The target is a response regulatory domain-containing protein from Mesotoga.

Target sequence: MKILIVEDEKNIVLSLKLMLEKMGHDVVCTRSGVEALEISRKISPDLVLLDIVLPGMDGFLVCQAMRKESDTSKTPIIFISALSREEDIKKAFNAGANEYIVKPFTPEKIRETVEKWL

Starting nanobody, numbered sequentially along the chain: DVQLQESGGGSVQAGGSLTLSCTASGLSLSRRVVGWYRQAPGKERELIATIGSGGGIWYKDSVQGRFIITRDNTGDNTKSTVTLQMNRLKPEDTAVYYCNTEDFDRGISTWGQGTRVTVSS

This is the structural model for those sequences.
């Protein structure tokens, strides 16, 4: 399966990439919300892991944009974010999120959540 | 006038089930984020489940696997009911339960008045 990681923090990207590659997935990473939209159109990922706090376009806007485009409108989007306020969780689901994981996360939580949506 | 109304609260023995419903007047819930919150005695109100505008669902860990949030958009978009089915209830689930919806574009938050759930050991 092809998974897109949209995350600005290098240690988080490395951790997620290692977990997902161990599960047998192909992983593409980007640090920018604008690039995430471009990459999504090119590669048509089977699932997106998305942080909220990104340079330029934040994760809420990325999610909204993907939902508006027919090619990505149904792609599973899992938010992974340090933001734990109830308002941020509800805002993610207002934007069309499928799941929300608060950092820090365990390998088990990532595996379970990814398997649910693939 | 926009109003939310919860129903279905009551008293039940531990291990039992209850179904809560949330309906609205003055708006449709069919494409809105709707959250179920609860407030136990002496505690702050907490979000326990939400259903998103596109149908994505989130549960707080304490209710995951026991509670089921659904939205029934029967017919056109003029009527919608958001339901919280609560199974395998525990005494710690005793609280007043509220439904809520947000209009993030306008910064408007709408709440029901709450329905009481009491779970006896």
């Amino acid at each position: 399966m092809k998974i897109l990681i949209v995350e600005d923090e290098k240690n988080i990207v490395l951790s997620l990439k290692l977990m997902l590659e161990k599960m047998g997935h192909d992983v593409v990473c980007t640090r920018s919300g604008v690039e995430a939209l471009e990459i999504s159109r090119k590669i048509s990922p089977d699932l997106v892991l998305l942080d909220i706090v990104l340079p330029g376009m934040d994760g809420f806007l990325v999610c909204q944009a993907m939902r508006k485009e027919s090619d990505t409108s149904k792609t599973p989007i899992i938010f992974i974010s340090a933001l734990s306020r109830e308002e941020d969780i509800k805002k993610a689901f207002n934007a069309g999120a499928n799941e929300y994981i608060v950092k820090p996360f365990t390998p088990e939580k990532i595996r379970e959540t990814v398997e649910k949506w693939l | 006038d926009v109003q939310l109304q919860e129903s279905g609260g009551g008293s039940v023995q531990a291990g039992g089930s209850l179904t809560l419903s949330c309906t609205a007047s003055g708006l449709s819930l069919s494409r809105r984020v709707v959250g179920w919150y609860r407030q136990a005695p002496g505690k702050e109100r907490e979000l326990i489940a939400t259903i998103g505008s596109g149908g994505g669902i989130w549960y707080k860990d304490s209710v995951q696997g026991r509670f089921i949030i659904t939205r029934d958009n029967t017919g056109d978009n003029t009527k919608s009911t958001v339901t919280l089915q609560m199974n395998r209830l525990k005494p710690e689930d005793t609280a007043v339960y509220y439904c809520n919806t947000e209009d993030f574009d306008r910064g408007i938050s709408t709440w029901g008045q709450g329905t009481r759930v009491t779970v006896s050991s």

Every structure and outcome here is computed rather than measured, with each effect drawn from a comparison of predicted interfaces.

The first variant takes the starting nanobody as its template and introduces G52Q in CDR2. As far as predicted binding goes, this mutation is strongly detrimental. G52 only grazes the target's F93, and with glutamine in its place the nanobody can no longer be positioned reliably. Glycine has no side chain, so a plausible reading is that this spot has no room for one.

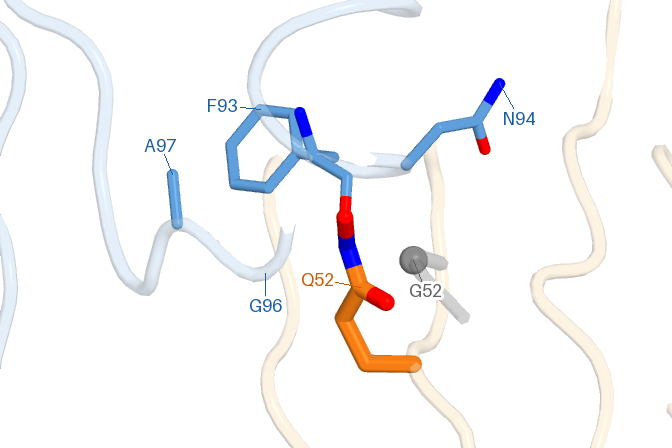
G52Q near target residues F93, N94, G96 and A97, with the old side chain in gray, the new one in orange and the target's residues in blue. The close-ups each come from a single predicted structure, whose polar contacts are dashed; only those that persist from model to model count as bonds in the text.

Predicted affinity for the T50S variant, also in CDR2, goes down sharply. T50 rests against the target's F93, whereas the serine variant yields no trustworthy complex. Serine keeps the hydroxyl of threonine but lacks its methyl group, which suggests that this small nonpolar patch matters against the aromatic ring.

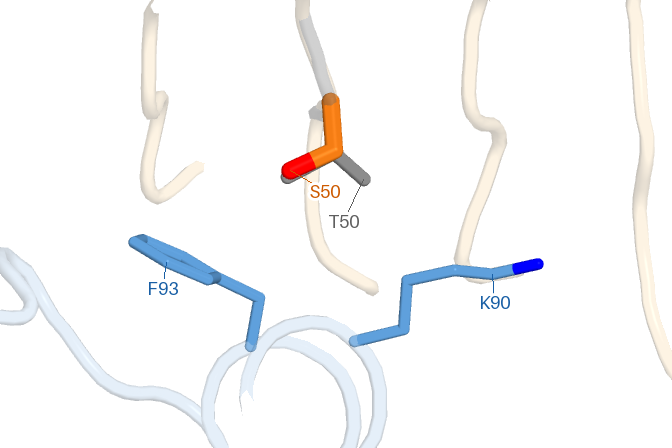
T50S laid onto the template's pose, with target residues K90 and F93.

If I had to sum up the prediction for N100Q in CDR3, it would be much worse. N100 forms a hydrogen bond with the target's K90. Glutamine offers the same amide one methylene further out, yet the binding mode becomes uncertain, perhaps because the longer side chain does not fit.

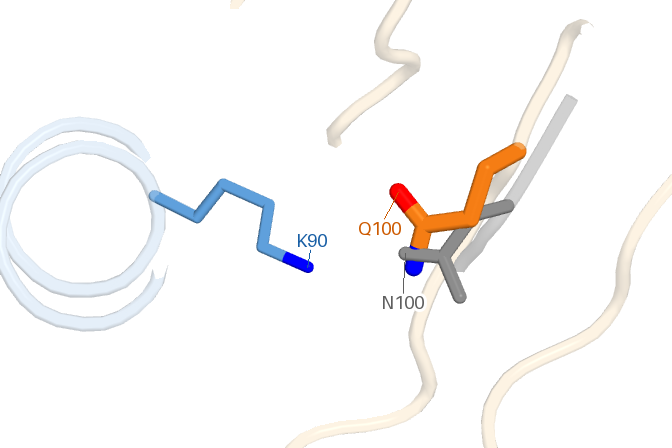
N100Q beside the target's K90.

For modelled binding, V33L in CDR1 is highly beneficial. Valine lies against the target's K90 and N94, and leucine keeps these contacts while also reaching F93. The longer hydrophobic side chain probably fills the space along this target helix more completely. The hydrogen bond from the binder's N100 to K90 disappears, so that bond appears dispensable here. The V33L variant becomes the template.

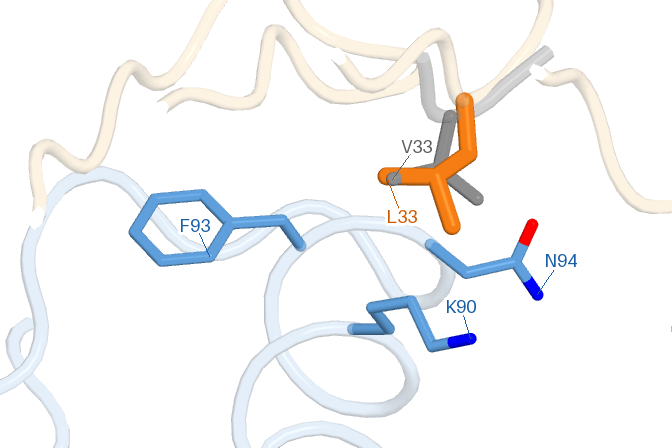
V33L with target residues K90, F93 and N94.

With G56W in CDR2, expected affinity falls steeply. G56 sits at the fringe of the target's F93, A97 and N98, and the tryptophan variant finds no convincing placement. The indole may be too bulky, or the loop may need a backbone shape that glycine adopts most easily.

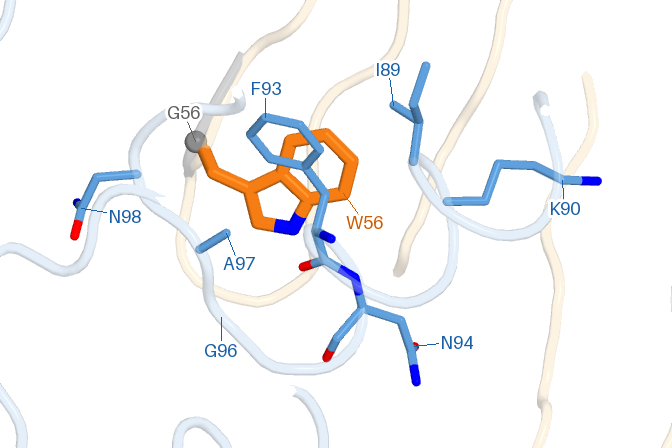
G56W overlaid on the template's pose, with target residues including F93, A97 and N98.

The computed verdict on E102V in CDR3 is far worse. E102 lies along the target's K90 and forms a salt bridge with it, while the valine complex is too uncertain to interpret. A short, branched, nonpolar residue may be a poor substitute for a long, flexible, charged one at this polar surface.

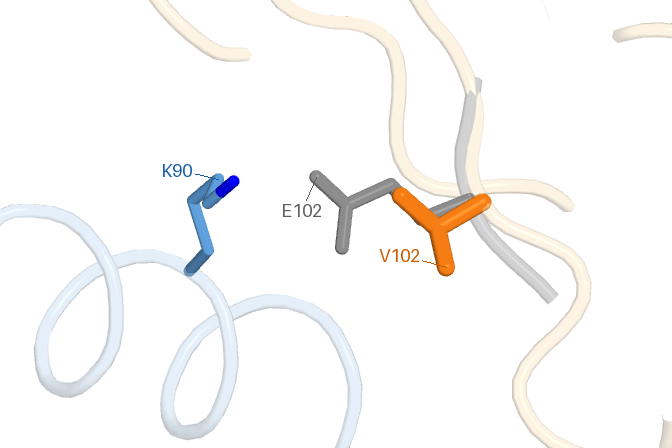
E102V superimposed on the template's pose beside the target's K90.

As far as predicted binding goes, S53P in CDR2 is beneficial. S53 makes a backbone-to-backbone hydrogen bond with the target's F93 and also bonds to the backbone of N94. Proline gives up these bonds and simply nestles against N94. The contacts alone do not explain the gain, although the ring may hold the loop in a favorable shape. S53P joins V33L in the template.

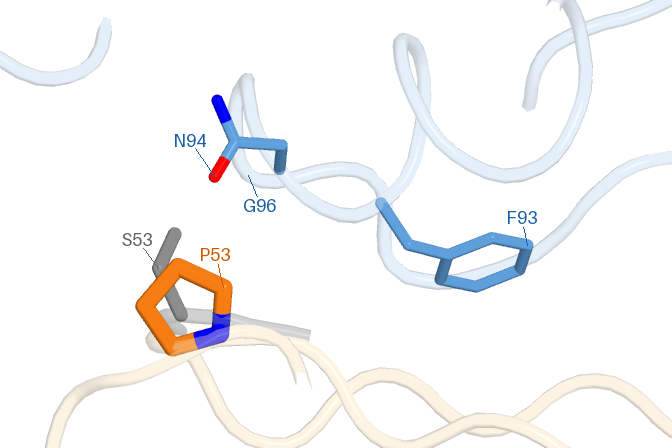
S53P with target residues F93, N94 and G96.

Predicted affinity for the I57T variant stays about the same. Whether isoleucine or threonine, this CDR2 residue only skims the target's F93 and N98, so its side chain probably contributes little to the interface. The template keeps I57.

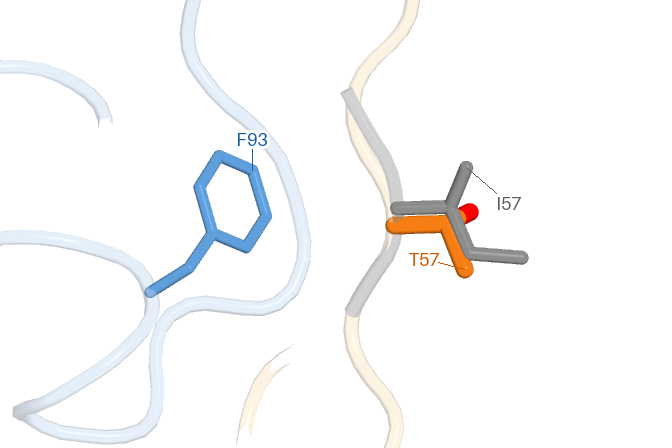
I57T near the target's F93.

Summed up briefly, the prediction for G52A is much worse. The light contact between G52 and the target's F93 gives way to a complex with no dependable arrangement. Since even a methyl group fares badly, as glutamine does, the position seems to need either the tiny size of glycine or its backbone freedom.

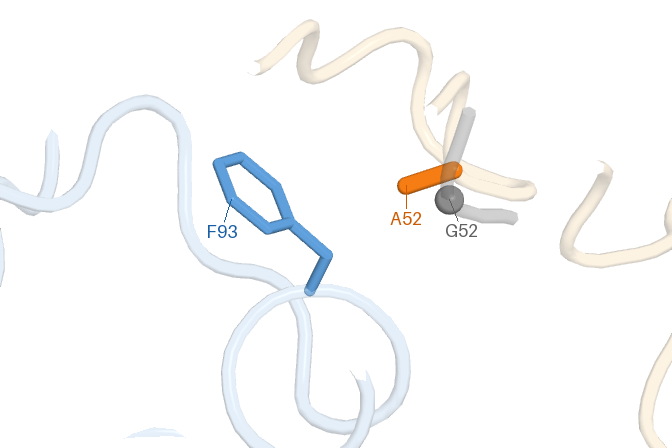
G52A beside the target's F93.

In terms of modelled binding, G54Y in CDR2 is favorable. G54 has no consistent contact with the target, but tyrosine reaches across to its R67, A95 and G96. An aromatic ring offers a broad face to arginine side chains and to backbone, and the added contact area likely accounts for the gain. G54Y is carried forward with V33L and S53P.

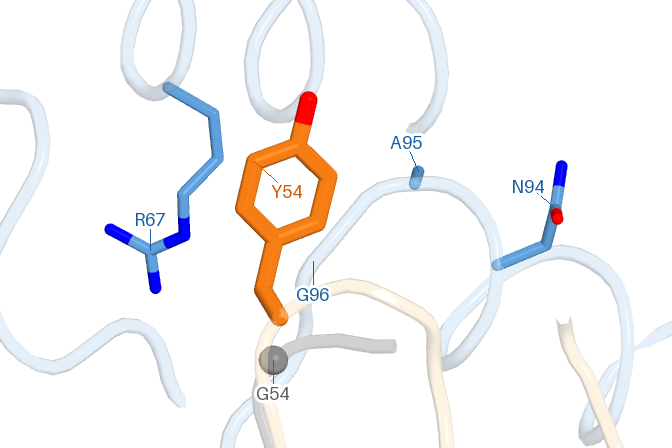
G54Y with target residues R67, N94, A95 and G96.

Computed affinity for the P53L variant drops a long way. Leucine keeps the contact with the target's N94 and even restores the backbone hydrogen bond to F93, but the binder's neighboring Y54 loses touch with the target's A95. A bulkier, less constrained residue may shift the loop. Notice that regaining a hydrogen bond does not guarantee a better design.

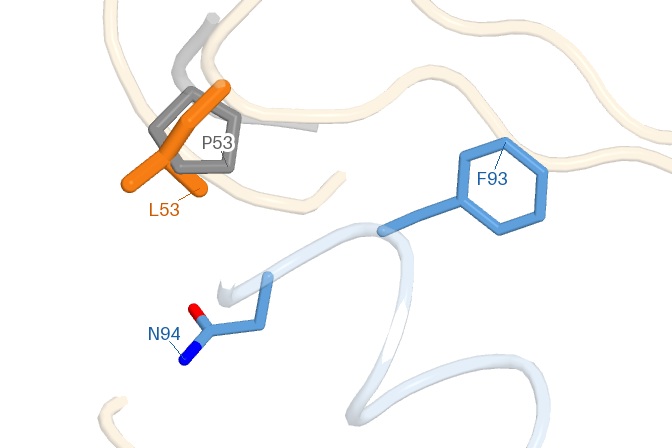
P53L with target residues F93 and N94.

E102V is now tried on the template containing P53 and Y54, and the short answer from the prediction is far worse. Here E102 retains its packing and salt bridge with the target's K90, while also sitting near the like charge of the target's E87. Valine would remove that repulsion, yet it again leaves the complex poorly defined. The gains in CDR2 do not rescue this mutation.

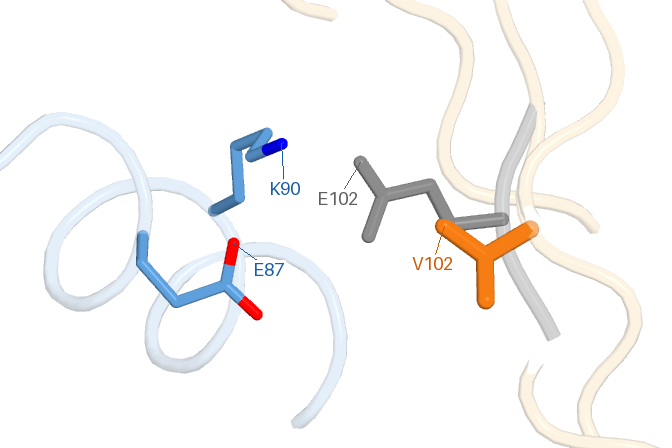
E102V laid onto the template's pose, with target residues E87 and K90.

For predicted binding, F104T in CDR3 is detrimental. F104 spreads over the target's K90, K91 and N94, whereas threonine reaches only N94, to which it adds a hydrogen bond. The binder's E102 also no longer sits close to the target's E87. Neither change seems to repay the loss of a ring lying against the nonpolar stems of the lysines.

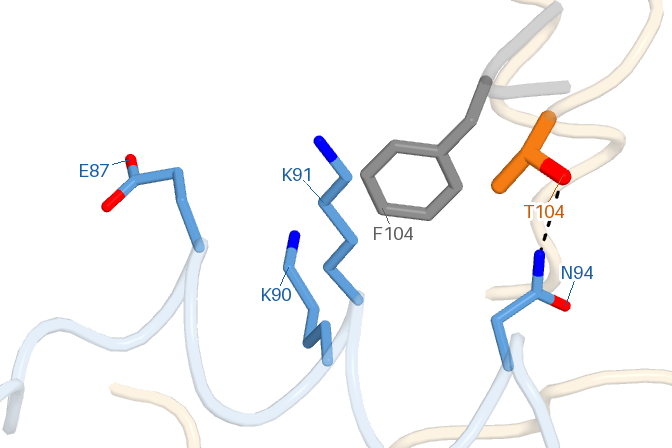
F104T with target residues E87, K90, K91 and N94.

Expected affinity for the Y54D variant goes down. Aspartate still touches the target's R67 and G96 but loses A95. One might expect a carboxylate to pair with the arginine, yet no salt bridge appears. This patch seems to reward the coverage of a large ring more than a complementary charge.

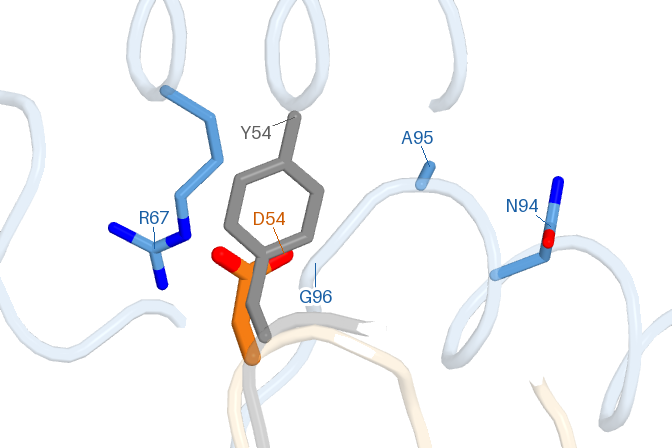
Y54D with target residues R67, N94, A95 and G96.

If I had to sum up the prediction for E102K in a word, it would be neutral. Lysine abandons the packing and salt bridge with the target's K90, but it pairs with the target's E87, turning a repulsion into an attraction. These effects plausibly cancel, since either charge can find a partner here. The template keeps E102.

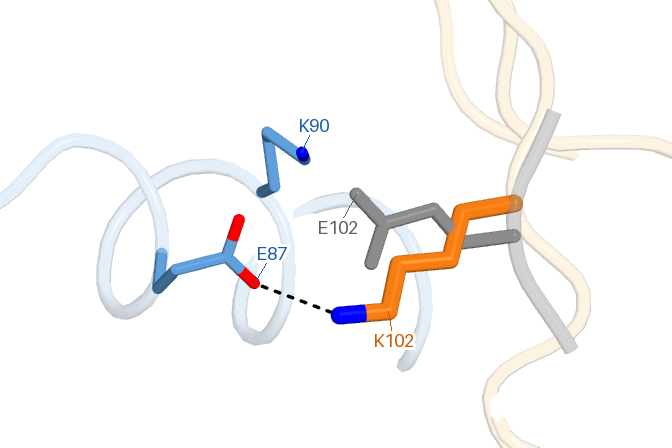
E102K with target residues E87 and K90.

As far as modelled binding goes, E102W is severely detrimental. Where glutamate engages the target's K90, tryptophan makes no lasting contact, and the binder's L33 also loses its contact with the target's N94. Taken with valine and lysine, this suggests that position 102 needs a flexible, charged side chain, for which hydrophobic bulk is no substitute.

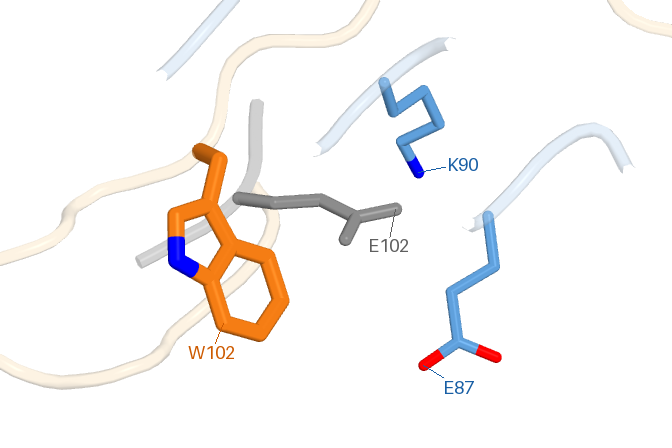
E102W overlaid on the template's pose, with target residues E87 and K90.

Predicted affinity for the G56A variant goes down. In this template G56 just brushes the target's F93 and A97, while alanine sits firmly against F93 and N98. Closer contact does not itself explain a loss. As with tryptophan, the added side chain may crowd the interface or strain a turn suited to glycine, so G56 stays.

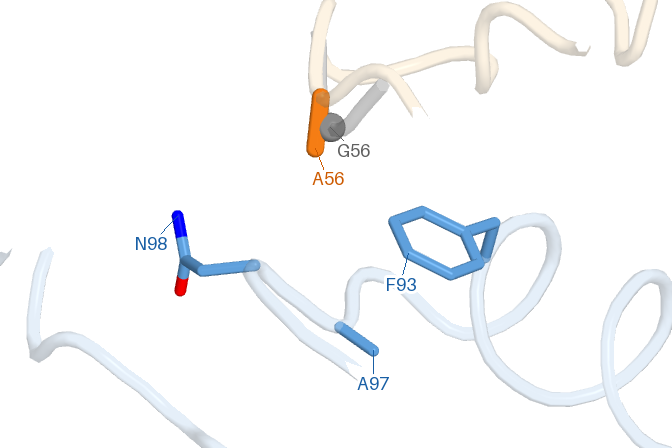
G56A with target residues F93, A97 and N98.

The best design overall carries V33L, S53P and G54Y. It is predicted to bind far better than the starting nanobody, and its interface is modelled with confidence.

Final sequence: DVQLQESGGGSVQAGGSLTLSCTASGLSLSRRLVGWYRQAPGKERELIATIGPYGGIWYKDSVQGRFIITRDNTGDNTKSTVTLQMNRLKPEDTAVYYCNTEDFDRGISTWGQGTRVTVSS

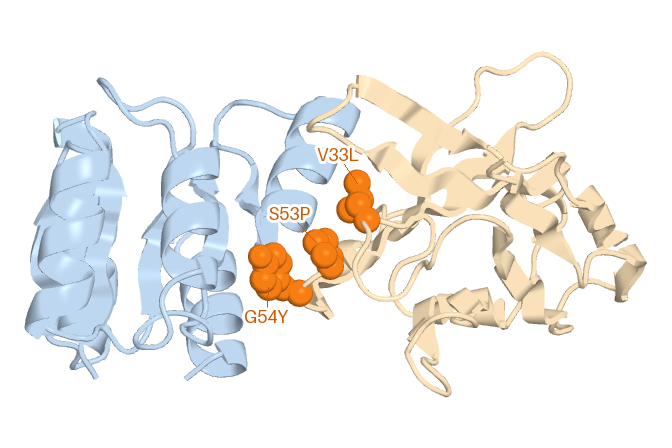
The whole final complex, with the target in pale blue, the binder in pale orange and the side chains that differ from the start as orange spheres.

The predictions favor a binder that covers the target's helical surface from E86 to N94, centered on K90, F93 and N94. On the binder, that means leucine at 33 to span this center, threonine at 50 against F93, and an aromatic ring at 104 over K90, K91 and N94. Proline is preferred at 53, and tyrosine at 54 extends the interface to the target's R67, A95 and G96. Position 102 favors a long, charged side chain, either glutamate paired with the target's K90 or lysine paired with its E87.

The binder's Y37, L47 and W58 also support the modelled interface, although no variant tests them. Y37 forms a hydrogen bond with the target's K90, L47 lies against E86 and K90 with a backbone hydrogen bond to E86, and W58 covers I89 and F93.

The predictions argue against replacing the binder's glycines at 52 and 56, trimming T50 or F104, lengthening N100, or placing leucine at 53, aspartate at 54 or a hydrophobic residue at 102. Position 57 tolerates threonine without benefit. Overall, they favor well-fitted packing over extra hydrogen bonds, with bulk added only where the loops and the target appear to have room for it.